# Side-chain chemistry at a nanobody interface with an ArsR family regulator

The target was an archaeal ArsR family transcriptional regulator.

Target sequence: MHALETSKLLTEEYSAKILLALMGRPKSALELSDKLDIPIAACYRKINLLESAGLICCEERKLTRAGKRVNMYKARVKSASIAMERNGIRARIEMIDGTFIDSDYCIDMDIFAES

Starting nanobody, numbered sequentially along the chain: QWQLVESGGGLVQAGGSLRLSCTASGRTSSNYVIGWYRQTAGNEREWVAFIFSNGNINYADSVKGRFTISRDNAKNTVYLQMNSLKPEDTAVYYCAREEHFPSFLSSYIYWGQGTPVTVSS

Predicted starting complex, target first:
């Protein structure tokens, strides 16, 4: 995923709220929709986007009191940063397992160099 | 460009069944969602069901247990099997496709033209 797309995903209101909420205990899409005041259809779409980006996972399916099994999601992200640097934009994501996802949008500054 | 063509709508008695089809043409990405929405005159479109590229499926509460979404990837077609139809299911049903990562401008949602469904008592 390109750094501009990563920064957009991390800062879009619904995606950011969902990701932050999932950094705590696992939650279902219904709990996220209810507690964050996000329409359930939007929650499903944003969860799919975050999961396909590798930032959350379905940790288990729990049986509700109504007898339904629901997916419980948890963030795989420990922290994230977006920085504007001399040569472009860098997004860095620290995963819970200690690995990092780095992405950048680079501009070759040599096109401006005269030294 | 994407084209989505719905079919299968019509008039049916309450308790009856219909199967809607949505056939897509265009370049397919690896990350998308295809869904059904419905709309009555003067109201906003109501979400009905999603099927995601990874196979996940979700339904609105009002249709759970009665409607089933499925797909045939070889035909690039998504189906909505509607059973135990009620007069309140009367609406124009729209197929919609949301593409994720191919666009730098955000997700695009492409809509079909709609297929009318009337459920009479």

All structures and binding outcomes described here were predicted by computer, and none was measured.

## The CDR1 side of the interface

The first variant combined N31Y in CDR1 with F101Y in CDR3, and I'd call the pair a winner for predicted binding. In the starting nanobody, N31 had hydrogen-bonded to the target's N48 and S52. Y31 gave up those bonds and instead rested against target S52. Position 101 made no lasting contact with the target as either phenylalanine or tyrosine.

An aromatic ring can bury more surface than a small amide, which may have paid for the lost hydrogen bonds, although this comparison alone could not divide the credit. Both mutations were carried forward into the parent sequence, meaning the best design so far, on which each new variant was built.

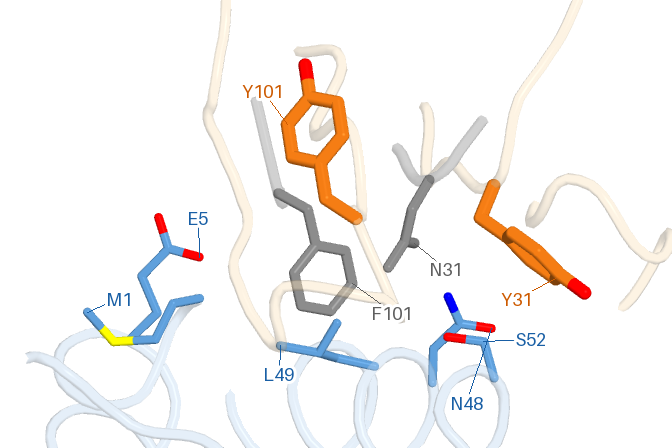
N31Y and F101Y are shown with target residues M1, E5, N48, L49 and S52, with old side chains in gray, new ones in orange and the target's residues in blue. These views use one predicted model apiece and draw its polar contacts as dashes; the text goes by what most predictions agree on, which may be fewer bonds.

V33I, also in CDR1, was likely a wash for modelled binding. V33 had no persistent contact with the target, whereas isoleucine, larger by one methylene group, reached the target's R45 and packed against it. An added contact therefore did not necessarily make a better design. The parent sequence kept its valine.

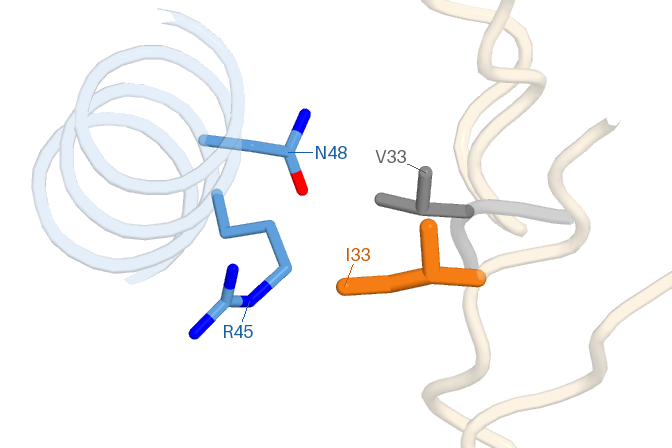
V33I is shown beside target residues R45 and N48.

What Y31R and L105E did together, basically, was sharply reduce predicted binding. In the parent sequence, Y31 lay against target S52, and L105 in CDR3 lay against target L9. With charges at both positions, the model could no longer place the nanobody reliably, so there were no new contacts to interpret. Stripping water from a glutamate to set it beside a leucine is generally costly, but the arginine could also have contributed. Neither mutation was kept.

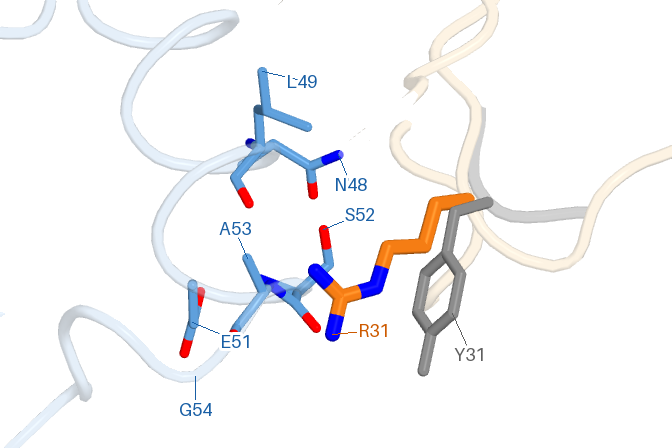
Y31R is overlaid on the parent's pose, near target residues N48, L49, E51, S52 and A53.

From what the model said, the reversion Y31N likely diminished binding a great deal. It removed the ring that had packed on target S52, and no dependable binding arrangement emerged. This variant was simply the starting nanobody plus F101Y, which suggested that F101Y alone could not account for the earlier gain and that Y31 mattered in this background. The contacts did not explain why asparagine failed to recover its original hydrogen bonds. Y31 stayed in the parent sequence.

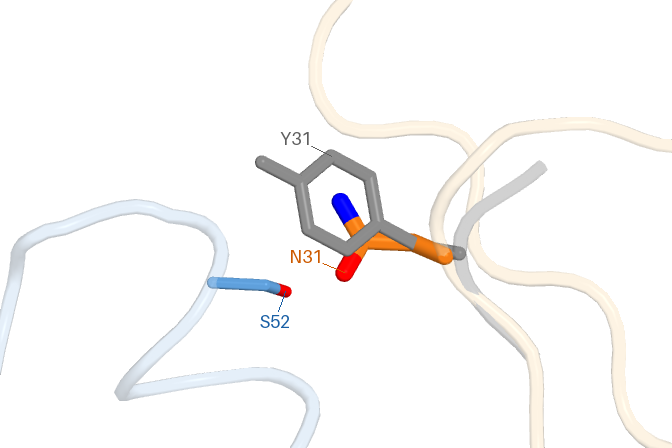
Y31N is superimposed on the parent's pose next to target residue S52.

## The CDR2 and CDR3 surfaces

The S106G variant was expected to bind the target less tightly than the parent sequence. S106, in CDR3, had made no consistent contact with the target, and the glycine only grazed target K8, so direct contacts said little about the loss. Glycine gives a backbone more freedom, and one possible reading is that a looser loop cost more to order on binding. Serine was retained.

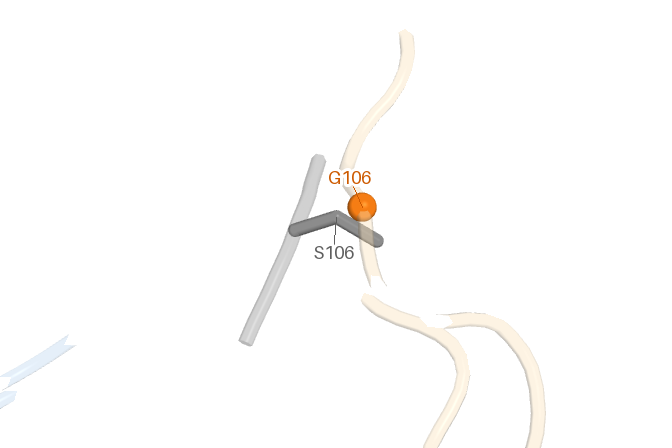
S106G is shown with the parent nanobody laid onto the variant's pose and no target residue near enough to draw.

Taking N56S in CDR2 and F104Y in CDR3 together, I'd call them a heavy loser for predicted binding. N56 had no regular partner on the target, and F104 only brushed target E5, yet the variant had no trustworthy docked structure. Such light contacts did not account for so large an effect. The shorter side chain at 56 or the added hydroxyl at 104 may have disturbed a loop's shape, and both mutations were dropped.

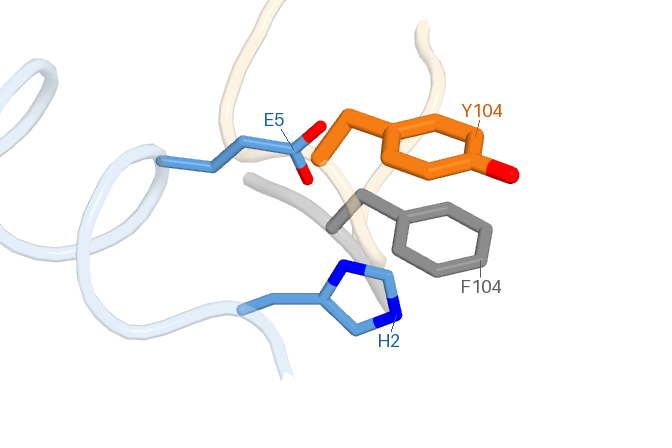
F104Y is placed on the parent's pose beside target residues H2 and E5.

N58F with E98W was likely a major setback for computed binding. N58 in CDR2 had packed against target Y44, while E98 in CDR3 had formed a salt bridge with target R45. The model found no convincing placement for the double mutant. Tryptophan is much bulkier than glutamate and cannot supply its negative charge, making the loss of the salt bridge a plausible cause, although neither mutation was tested alone. The parent sequence was unchanged.

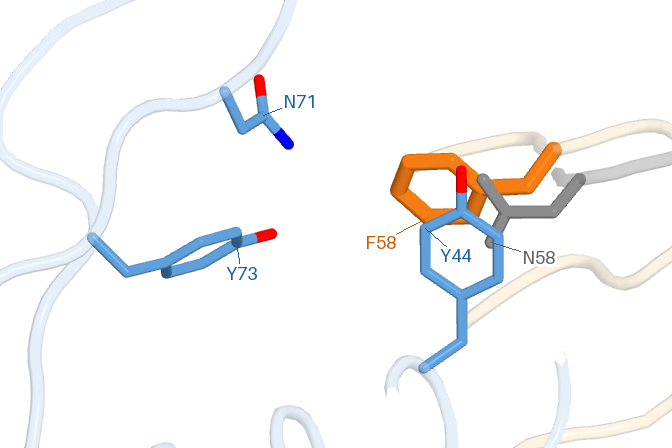
N58F is shown with target residues Y44, N71 and Y73.

The basic effect of F50Q, N58L and L105H was to cut predicted binding severely. F50 in CDR2 had lain across A41, Y44 and R45 on a target helix, with N58 also against target Y44 and L105 against target L9. No reliable complex was obtained after the changes. Glutamine and histidine both brought polar groups to places where nonpolar side chains had been packing, which probably suited those surfaces poorly. The part played by N58L could not be separated, and the set was discarded.

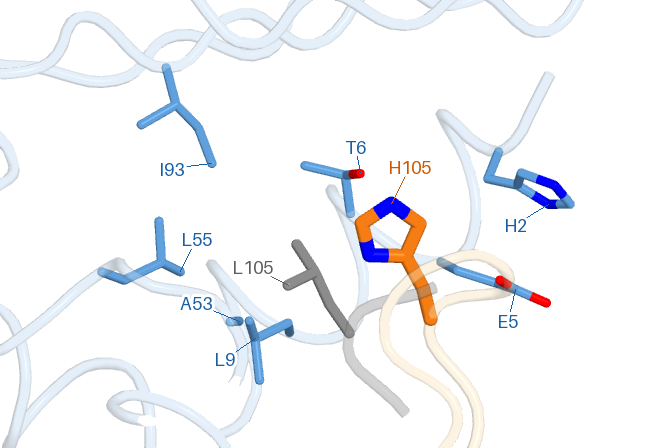
L105H is overlaid on the parent's pose among target residues including T6, L9, A53, L55 and I93.

According to the model, the CDR3 mutations P102V, L105F and I109E likely weakened binding greatly. Of the original residues, only L105 had held a steady contact, with target L9, and the variant's position on the target was uncertain. Phenylalanine preserved the hydrophobic character at 105, but its broad, flat ring may not have fitted where a branched leucine did. Removing a proline's backbone constraint or adding a charge at 109 could equally have upset the loop. None of these mutations went forward.

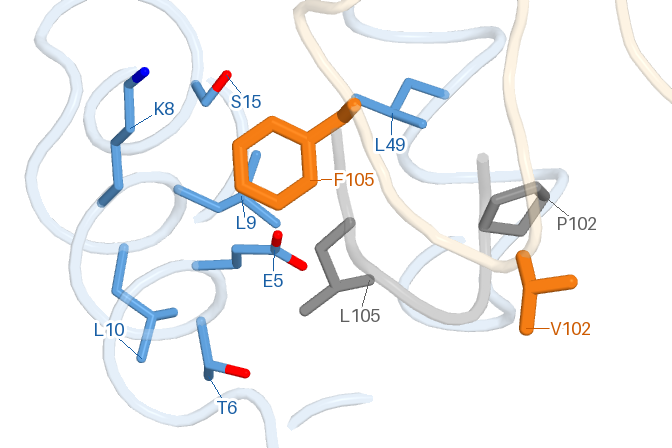
L105F and P102V are laid onto the parent's pose, with target residues including T6, K8, L9, L10 and L49.

The variant carrying F52N and H100W was predicted to bind far less tightly than the parent sequence. The nanobody's F52, in CDR2, had packed against target Y44 and N48, while its H100, in CDR3, had just reached target L49. The model did not settle on a bound structure for the variant. Asparagine would have covered less of the helix than the phenyl ring did, and tryptophan may have been an awkward shape at 100. Either could have explained the result, and neither was adopted.

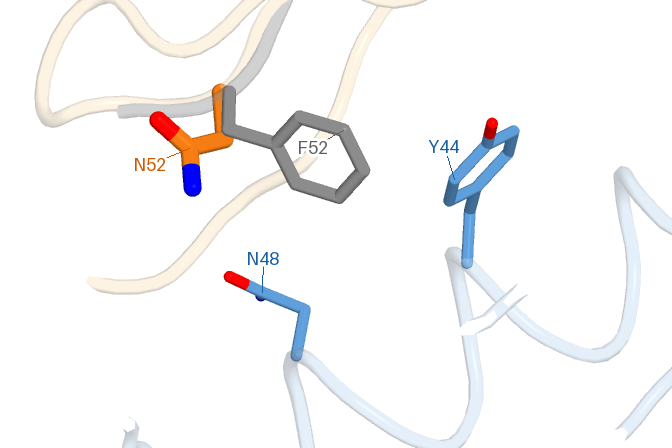
F52N is superimposed on the parent's pose beside target residues Y44 and N48.

## The patches around target L9 and Y44

I'd call L105R, made on its own, a loser by a wide margin for modelled binding. Leucine had packed against target L9, and with arginine there the nanobody could not be docked with any confidence. This time the loss could be assigned to position 105 alone. A long, charged side chain was probably a poor match for a nonpolar patch, an interpretation also consistent with the earlier variants containing glutamate or the polar histidine. Leucine remained in place.

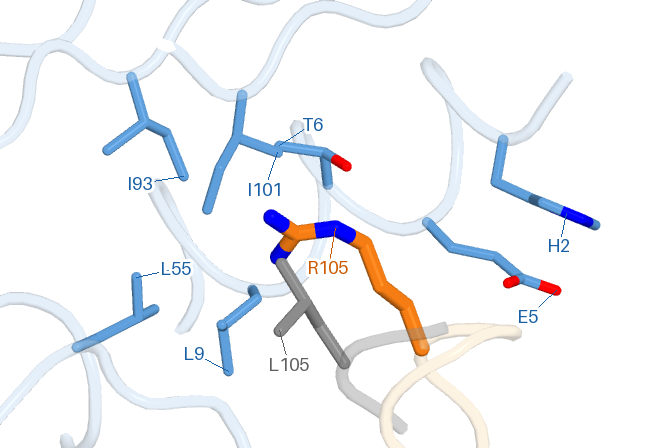
L105R is placed on the parent's pose among target residues including E5, T6, L9, L55 and I93.

N58L together with I109M was likely a large step backward for predicted binding. L58 still packed against target Y44, as asparagine had, and position 109 remained without a stable contact. However, the nanobody shifted on the target, and its framework residue W47 lost its own packing against Y44. The damage may thus have arisen away from the mutated residues, even though the local contact survived. It was unclear which mutation caused the shift, and both were left behind.

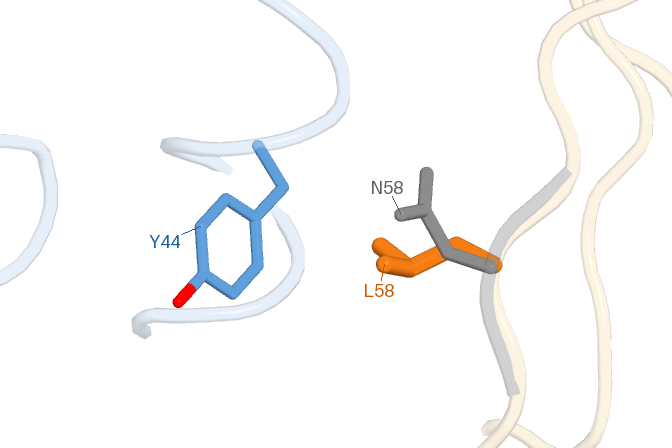
N58L is shown beside target residue Y44, with the parent nanobody laid onto the variant's pose.

What F52T, P102A and L105K did, in essence, was lower expected binding drastically. They removed the nanobody's F52 ring from target Y44 and N48 and its L105 side chain from target L9, along with a proline that had no firm contact. No credible pose remained. Lysine at 105 plausibly posed the same problem as arginine, while the smaller threonine and a less constrained CDR3 may have added to it. The parent sequence again stood.

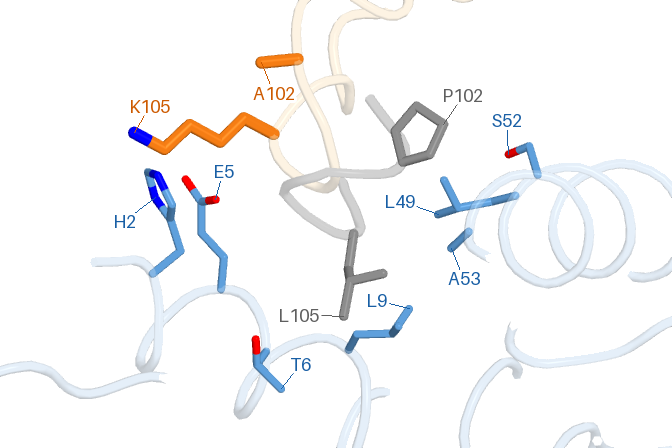
L105K and P102A are overlaid on the parent's pose, with target residues including T6, L9, L49, S52 and A53.

## The loops along the target's helices

From what the model said, N58F, E99D and H100Y together likely enhanced binding. H100 had only skimmed target L49, but Y100 packed against target N48 and L49 and hydrogen-bonded to the backbone of target R45. F58 maintained the contact with target Y44, now pairing aromatic side chains, and position 99 had no steady contact before or after. Elsewhere, the nanobody's Y31 lost its packing against target S52.

Tyrosine offers both a ring for packing and a hydroxyl for hydrogen bonding, so Y100 was an attractive explanation, but the gain belonged to the whole set. N58F had also appeared in the unsuccessful pairing with E98W, a reminder that a poor combination need not rule out each member. All three mutations entered the parent sequence.

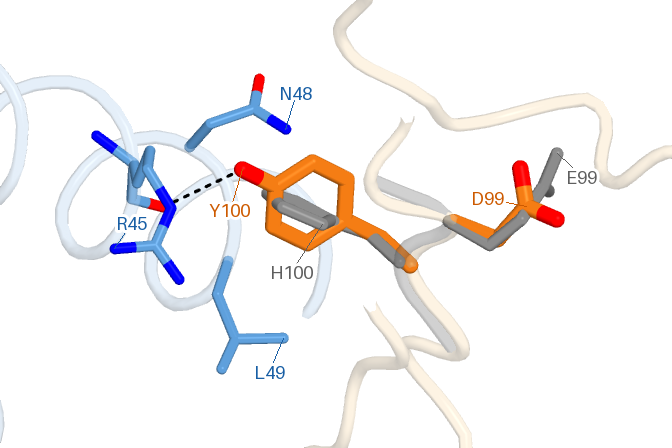
H100Y and E99D are shown with target residues R45, N48 and L49.

The Y31N variant, made in this new background, was predicted to bind more tightly than the parent sequence. By now Y31 made only glancing contact with target S52, and asparagine restored the hydrogen bonds to target N48 and S52. The same mutation had been very damaging earlier. A reasonable inference was that the ring had little left to contribute once the neighboring interface had changed, while the small amide could again reach its polar partners. N31 was carried forward.

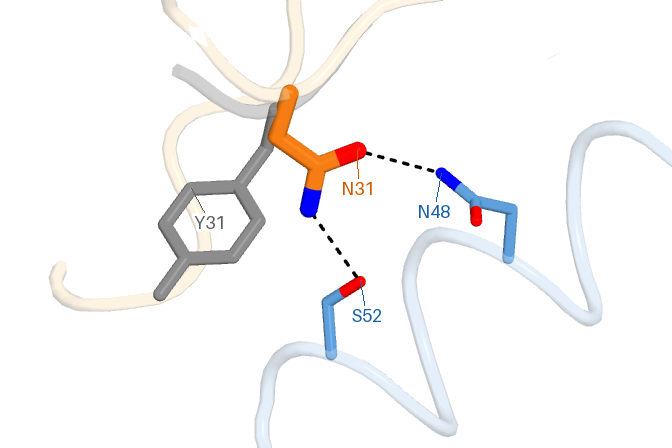
Y31N is shown beside target residues N48 and S52.

As for F58T with L105G, I'd call the combination a severe loser for predicted binding. F58 had rested on target Y44, and L105 was now packed against both T6 and L9 of the target. Without them, the model gave no clear binding pose. Threonine offered much less surface than a phenyl ring, and glycine removed the side chain altogether, so lost packing at either site was a plausible cause. The variant was not kept.

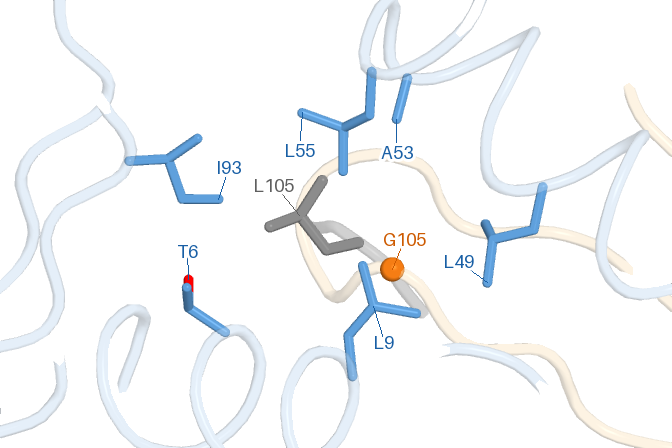
L105G is laid onto the parent's pose among target residues T6, L9, L49, A53, L55 and I93.

## The interface as a whole

The best design differed from the start by N58F, E99D, H100Y and F101Y, with position 31 back at asparagine. It was predicted to bind far better than the starting nanobody, and its interface was modelled with confidence.

Final nanobody: QWQLVESGGGLVQAGGSLRLSCTASGRTSSNYVIGWYRQTAGNEREWVAFIFSNGNIFYADSVKGRFTISRDNAKNTVYLQMNSLKPEDTAVYYCAREDYYPSFLSSYIYWGQGTPVTVSS

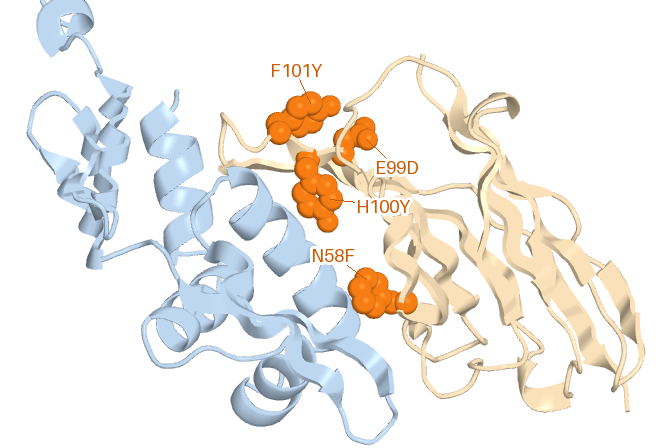
The final complex is shown with the target in pale blue, the nanobody in pale orange and the side chains from N58F, E99D, H100Y and F101Y as orange spheres.

The predictions favored a binder that covered the target helix around Y44 with aromatic side chains. The nanobody's W47, F50, F52 and F58 all packed against that tyrosine, with W47 extending to target I40 and A41, F50 to target A41 and R45, and F52 to target N48. Matched polar groups accompanied this packing: an acidic E98 for target R45, a tyrosine at 100 that bonded to the R45 backbone while covering target N48 and L49, and, in the final background, a small amide at 31 for target N48 and S52.

Further along CDR3, the favored side chains were nonpolar, with P102 against target S52 and A53, F104 against target H2, and L105 against target T6 and L9. Single mutations argued against arginine at 105 and glycine at 106. Less directly, the combinations argued against other replacements for L105, giving up the rings at 50, 52 or 58, and losing the charge at 98. The predictions also favored choosing position 31 in light of the rest of the binder, since its preferred side chain changed as the interface did.